Interviewer: The binder covers a largely hydrophobic patch, edged with polar residues, on a DUF1285 domain-containing protein from Pseudoalteromonas xiamenensis.

The target is MQSLDALITQLVSVQGPQAHWQPTQCGTLPIKIDTEANWFHDGTRVTRQEMIKLWASVLRVEYENGESFVGASYHLTTPAEDVEIEVDDVPFIIQSWTIVSVEEGEVIVVTDNLHRQWPLCTHFPLINRAFREQHIPYMVLKGGLLARISRHVYYQWAERAIENEGLFWLVSGNDRFLLAD

The starting minibinder is NDEELEELIEELLEEYGVEDEKEASIIKEIIEEFLGDDDEKFDREMMKWTIALLITLFKEFMKRRNR

In silico complex, binder last:
Amino acid sequence: MQSLDALITQLVSVQGPQAHWQPTQCGTLPIKIDTEANWFHDGTRVTRQEMIKLWASVLRVEYENGESFVGASYHLTTPAEDVEIEVDDVPFIIQSWTIVSVEEGEVIVVTDNLHRQWPLCTHFPLINRAFREQHIPYMVLKGGLLARISRHVYYQWAERAIENEGLFWLVSGNDRFLLAD
Amino acid sequence: NDEELEELIEELLEEYGVEDEKEASIIKEIIEEFLGDDDEKFDREMMKWTIALLITLFKEFMKRRNR
Repeated sequence: MQSLDALITQLVSVQGPQAHWQPTQCGTLPIKIDTEANWFHDGTRVTRQEMIKLWASVLRVEYENGESFVGASYHLTTPAEDVEIEVDDVPFIIQSWTIVSVEEGEVIVVTDNLHRQWPLCTHFPLINRAFREQHIPYMVLKGGLLARISRHVYYQWAERAIENEGLFWLVSGNDRFLLAD
Repeated sequence: NDEELEELIEELLEEYGVEDEKEASIIKEIIEEFLGDDDEKFDREMMKWTIALLITLFKEFMKRRNR
């Protein structure tokens, strides 16, 4: 039975832009990611998943306040260029989940809209923030990129959540994550 | 078309400094497989950015293998 750390290493392969890249060209690209994580180039829907996965592999975010995930700006960053793109909410959506047994217990492993897997753990925790005037959970992925928890996943998680002192907690491994406040 | 794609790939290989002929051949094959027939629906800006990104990632991969 593997550890949680081994599971993270097994599942999380995305690297993001490399720190040693120092692009000299800056600008914007007419790319938009809408509230449903659909990608558009110059208003035309991009539908080829492998293309989207490629561009997502160099996606990064900057926050005005990283502690609260406020003031996000999104960039595609290569060694040559750093270009800003438009993201209406967040770039990813969690669409499904499963349980994986590790030494630390049963870990929730989610699957996002690009079919990437992430374990729910202290490295990739939940946060709650406003979406359409409701506070809902988002998962923090590598590099501080956020994924919104889809409605049906939220419903499934709510059925297993534990209420403690008026708060609802989702258990994954040895840790608890606030599902609803 | 295929001829315009080939010219764009060659231009970008030169721009990004892919000097080794074997490496150039490998990345060309990767780019062509990746873009396939479905790439006929993409404009030149989108193809250029995608090709440049593939070349960039390939060079980073080769640097790691040589360590």

How do they meet?

Designer: The binder's third helix lies across the target's helical Met51, Leu54, Trp55 and Val58, reaching neighbouring strands and loops. Its second helix covers the edge near target Arg48. All structures and outcomes here are computed, with none tested experimentally. Each trial is compared with the reference, the best design so far.

Interviewer: Binder Lys48 has no steady target contact. How does Lys48Arg affect the bound state?

Designer: Its predicted stability is essentially unaltered, so the reference stays. Arginine forms a salt bridge with target Glu81, but competition from water may leave little net gain.

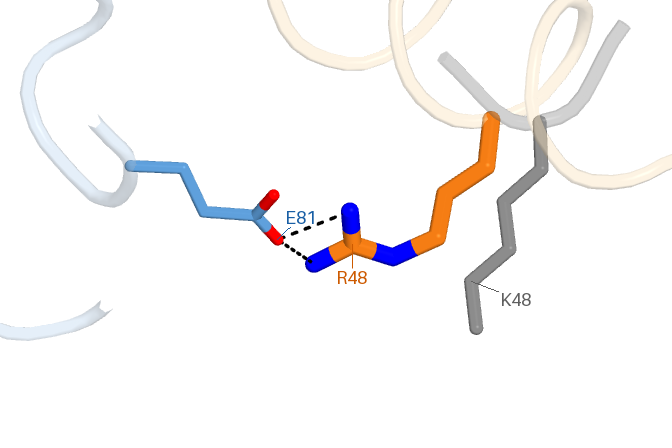
Lys48Arg beside target Glu81, with the old side chain gray, the new one orange and target residues blue. In every panel, a dashed line is a polar contact in that particular model; the description keeps to bonds found in a majority of the models.

Interviewer: Asp37, in a binder loop, also lacks a lasting partner. Does Asp37Lys strengthen the hold?

Designer: No, predicted binding stays roughly where it is. Lysine finds no partner either, which probably explains why reversing the charge matters little.

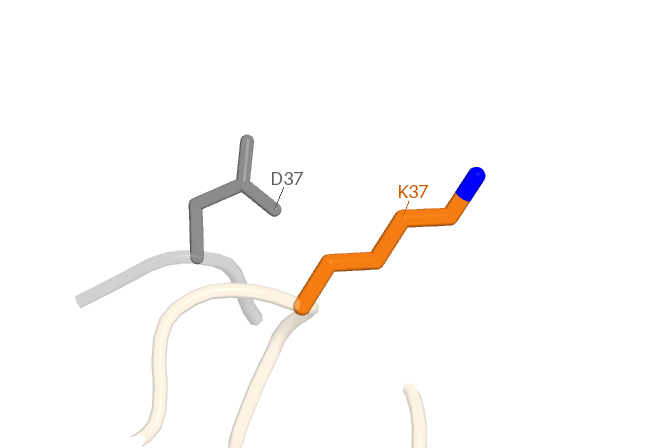
Asp37Lys, with no target residue close enough to draw.

Interviewer: Binder loop residue Asp43 grazes target His41. Would Asp43Tyr make the complex more or less stable?

Designer: Less stable, as modelled, so we keep aspartate. Tyrosine makes no steady contact, and binder Thr50 loses its packing against target Met51. The ring may unsettle the helix that follows.

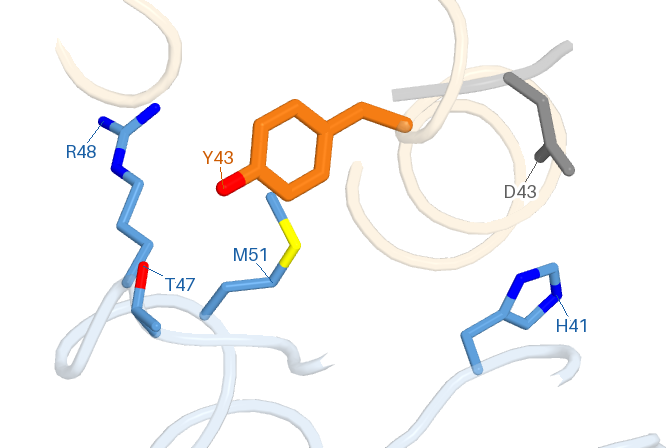
Asp43Tyr with target His41, Thr47, Arg48 and Met51.

Interviewer: Trp49, in the binder's third helix, rests against target Leu29, Leu76, Thr78, Glu81 and Val83, and hydrogen-bonds to Glu81. True or false: Trp49Leu binds about as well?

Designer: False; it is predicted to bind worse and is dropped. Leucine only brushes target Leu29, Trp55 and Leu76. In this setting it seems too small for the pocket, and it cannot supply the hydrogen bond.

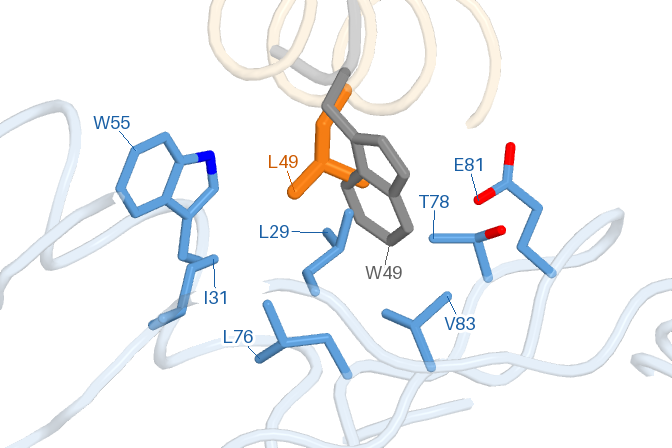
Trp49Leu amid target Leu29, Trp55, Leu76, Glu81 and Val83.

Interviewer: Met46, in the same helix, lies against target His41, Val46 and Trp55. Is Met46Thr tolerated without loss of affinity?

Designer: Yes, predicted affinity improves greatly, making this the reference. Threonine still contacts His41 and Trp55 and adds a hydrogen bond to His41. Binder Phe42 now meets His41 too, and binder Glu40 bonds to the backbone of target Thr47, although Trp49 loses its bond to Glu81. A short, polar side chain probably lets this end settle more snugly.

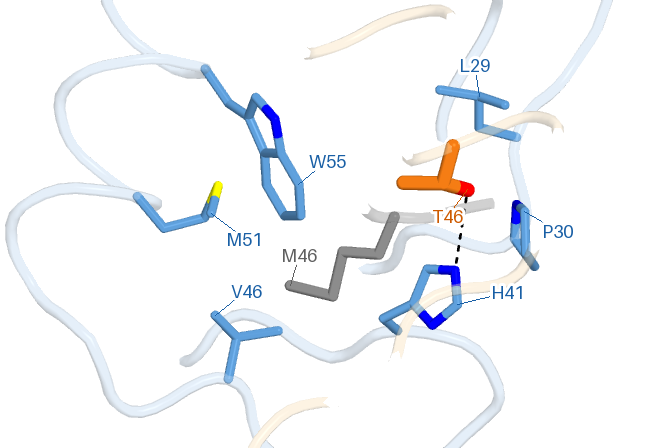
Met46Thr with target His41, Val46, Met51 and Trp55.

Interviewer: Binder Trp49 now touches target Trp55 and Val58 as well as its earlier neighbours. What does Trp49Leu do to this bound state?

Designer: The prediction is that it stabilises it, and leucine joins the reference. It nestles against target Leu29, Leu76, Thr78 and Val83, while binder Tyr16 reaches target Pro79 and binder Asp43 hydrogen-bonds to His41. The same replacement thus has opposite effects with Met46 and Thr46. Perhaps threonine reseats the helix so leucine can reach the pocket, with no tryptophan hydrogen bond left to forfeit.

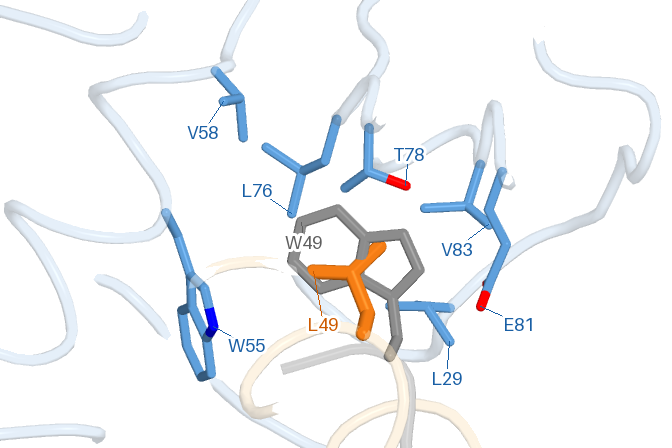
Trp49Leu with target Leu29, Leu76, Thr78 and Val83.

Interviewer: Starting from that leucine and its pocket, does Leu49Tyr tighten the grip?

Designer: No, computed binding weakens, so leucine stays. Tyrosine keeps those neighbours and hydrogen-bonds to the backbone of target Leu76 and Thr77, but the new Tyr16 and Asp43 contacts disappear. Accommodating its hydroxyl may shift the binder at a cost those bonds cannot repay.

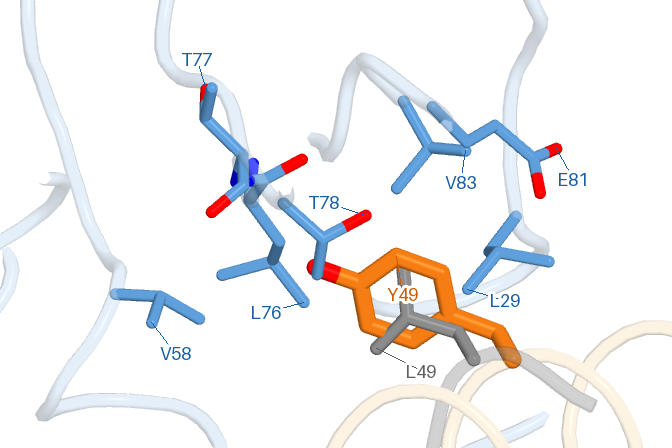
Leu49Tyr with target Leu29, Leu76, Thr77, Thr78 and Val83.

Interviewer: Farther along the binder helix, Thr56 leans on target Trp21 and Pro79. Is the complex more or less stable with Thr56Phe?

Designer: About equally stable in the prediction, so threonine remains. Phenylalanine meets the same partners, while binder Tyr16 loses Pro79. The ring may simply trade one contact for another.

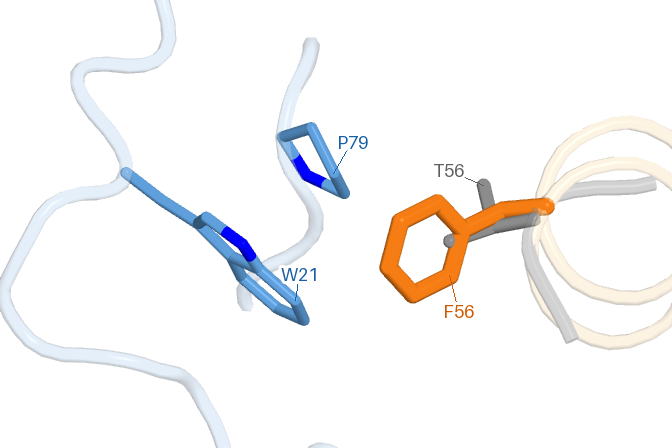
Thr56Phe beside target Trp21 and Pro79.

Interviewer: Back to binder Leu49, against target Leu29, Leu76, Thr78 and Val83. I claim Leu49Phe binds about equally. True or false?

Designer: True, as predicted, and the reference is unchanged. Phenylalanine keeps those contacts and adds Glu81, though Tyr16 again loses Pro79. Its faring better than tyrosine suggests that the hydroxyl, more than the ring, is the difficulty.

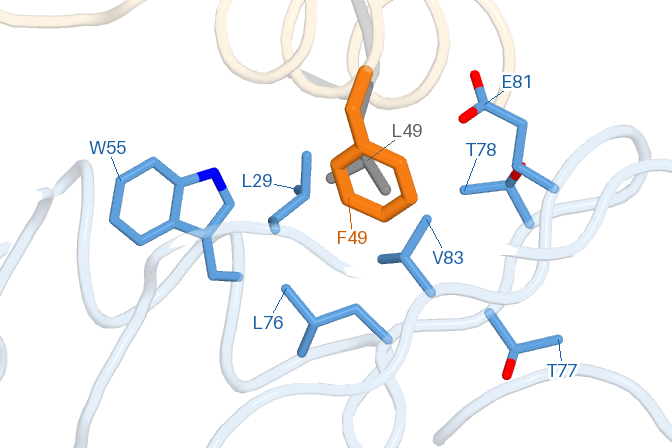
Leu49Phe with target Leu29, Leu76, Thr78, Glu81 and Val83.

Interviewer: Binder Thr50, mid-helix, touches target Met51 and hydrogen-bonds to Trp55. Does affinity survive Thr50Lys?

Designer: No, predicted affinity falls sharply, and lysine is rejected. No reliable bound arrangement emerges, so its contacts are unknown. A long, charged side chain probably cannot fit this hydrophobic centre.

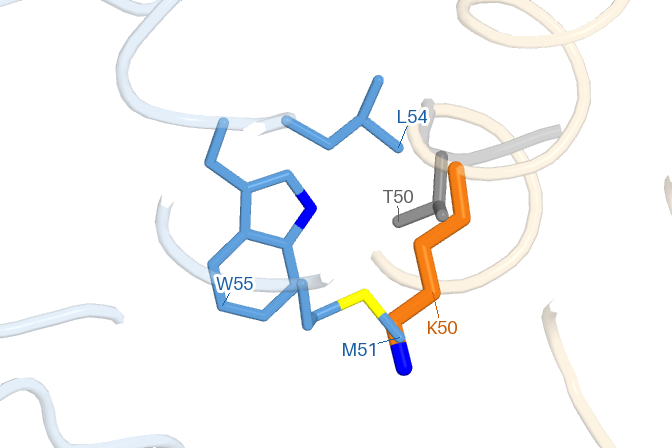
Thr50Lys laid onto the reference's pose, with target Met51, Leu54 and Trp55.

Interviewer: A turn later, binder Leu53 presses on target Leu54, Trp55 and Val58. How would you characterise the effect of Leu53Val?

Designer: The modelled bound state is stabilised, and valine enters the reference. It keeps Leu54 and Val58 but gives up Trp55. In the binder's first helix, Glu15 gains a hydrogen bond to target Gln25, and Tyr16 gains one to Thr78. Less bulk plausibly lets that helix approach.

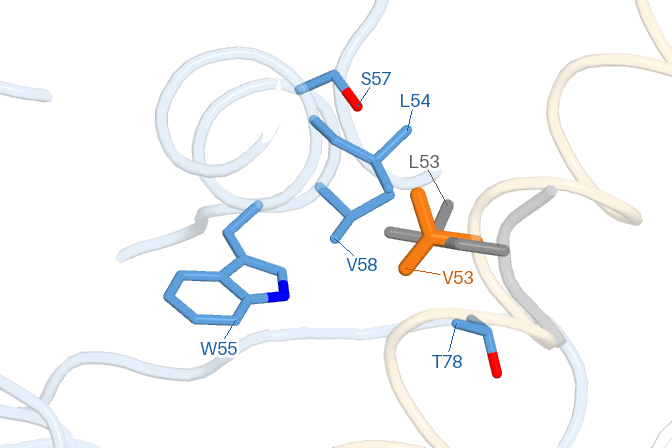
Leu53Val with target Leu54, Trp55, Val58 and Thr78.

Interviewer: Near the end of the binder's third helix, Glu60 hydrogen-bonds to target Gln18. Does Glu60Ile strengthen binding?

Designer: No, expected binding hardly moves, and glutamate stays. Isoleucine only skims target Gln18 and Trp21, suggesting that the peripheral hydrogen bond is worth little.

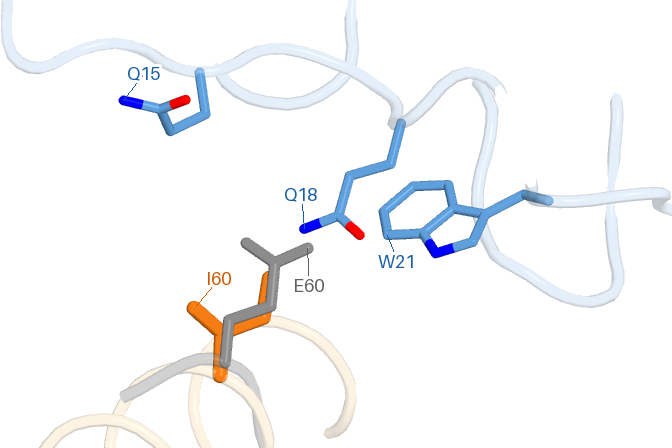
Glu60Ile near target Gln15, Gln18 and Trp21.

Interviewer: And if Glu60Lys replaces that same partner of Gln18, is the complex more or less stable?

Designer: Its computed stability is about the same, so lysine is not adopted. It bonds to target Gln15 instead, and binder Asp38 gains a salt bridge to target Arg48. This edge appears indifferent to charge.

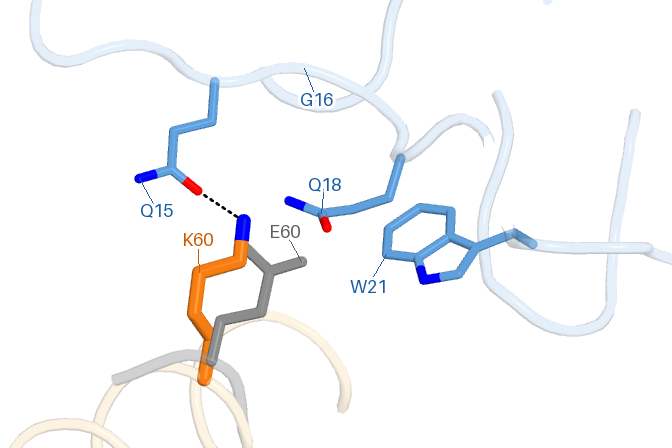
Glu60Lys near target Gln15, Gln18 and Trp21.

Interviewer: Binder Lys48 now hydrogen-bonds to target Gln25 and rests against Glu81. True or false: Lys48Arg binds about equally here?

Designer: True, according to the prediction, so we retain lysine. Arginine makes the Glu81 salt bridge but loses the Gln25 bond, apparently an even exchange.

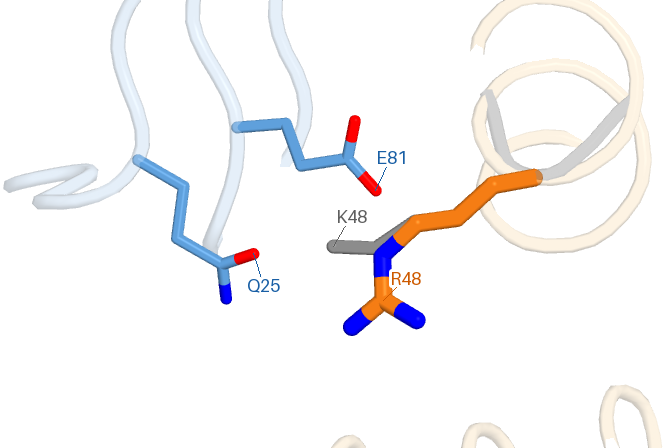
Lys48Arg with target Gln25 and Glu81.

Interviewer: Binder loop residue Phe42 covers target His41, Met51 and Trp55. Is Phe42Leu tolerated?

Designer: Yes, with predicted affinity about unchanged, and phenylalanine stays. Leucine keeps His41 and Trp55 but loses Met51. Hydrophobic cover seems sufficient here without an aromatic ring.

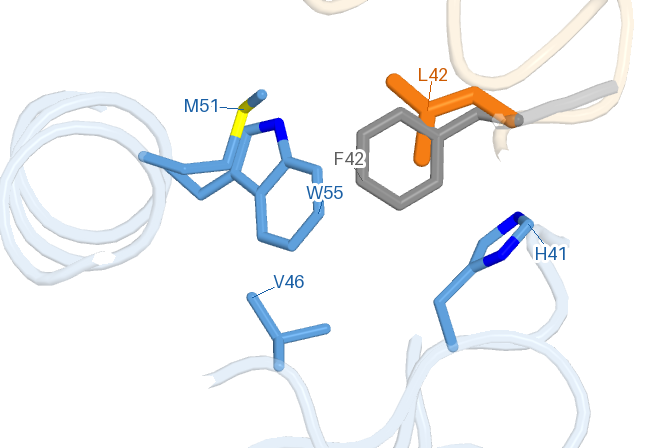
Phe42Leu with target His41, Val46, Met51 and Trp55.

Interviewer: Which design comes out best overall?

Designer: The one carrying Met46Thr, Trp49Leu and Leu53Val. It is predicted to bind far better than the start, with a confidently modelled interface.

Its sequence is NDEELEELIEELLEEYGVEDEKEASIIKEIIEEFLGDDDEKFDRETMKLTIAVLITLFKEFMKRRNR

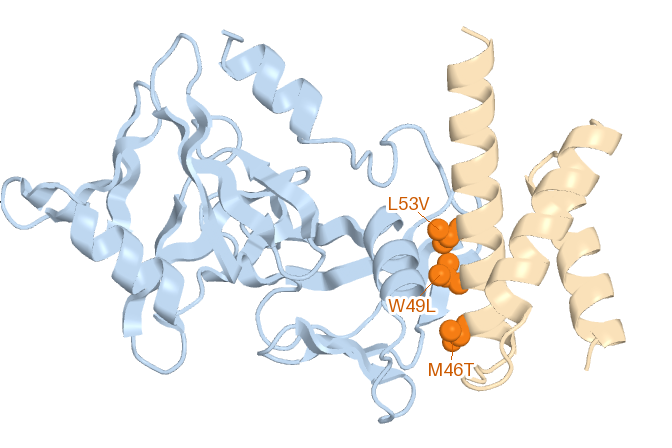
The final complex, with the target pale blue, the binder pale orange and side chains that differ from the start as orange spheres.

Interviewer: What does this target want from a binder?

Designer: The predictions favor compact side chains along the third helix. Binder position 46 suits threonine, bonding to target His41. With that in place, position 49 suits leucine or phenylalanine in the pocket formed by target Leu29, Leu76 and Val83. Binder Thr50 bonds to target Trp55, and Val53 fits against target Leu54 and Val58.

Around that core, the favored design covers target Met51 with binder Phe34 and Phe42, though leucine serves at 42. Binder Glu15 and Tyr16 add hydrogen bonds at the edge, and positions 37, 48, 56 and 60 accept the alternatives tried without predicted gain.

The predictions argue against lysine at 50, tyrosine at 43 or 49, and leucine at 49 while Met46 remains. They favor a well-seated helix over extra bulk or additional polar contacts at the rim.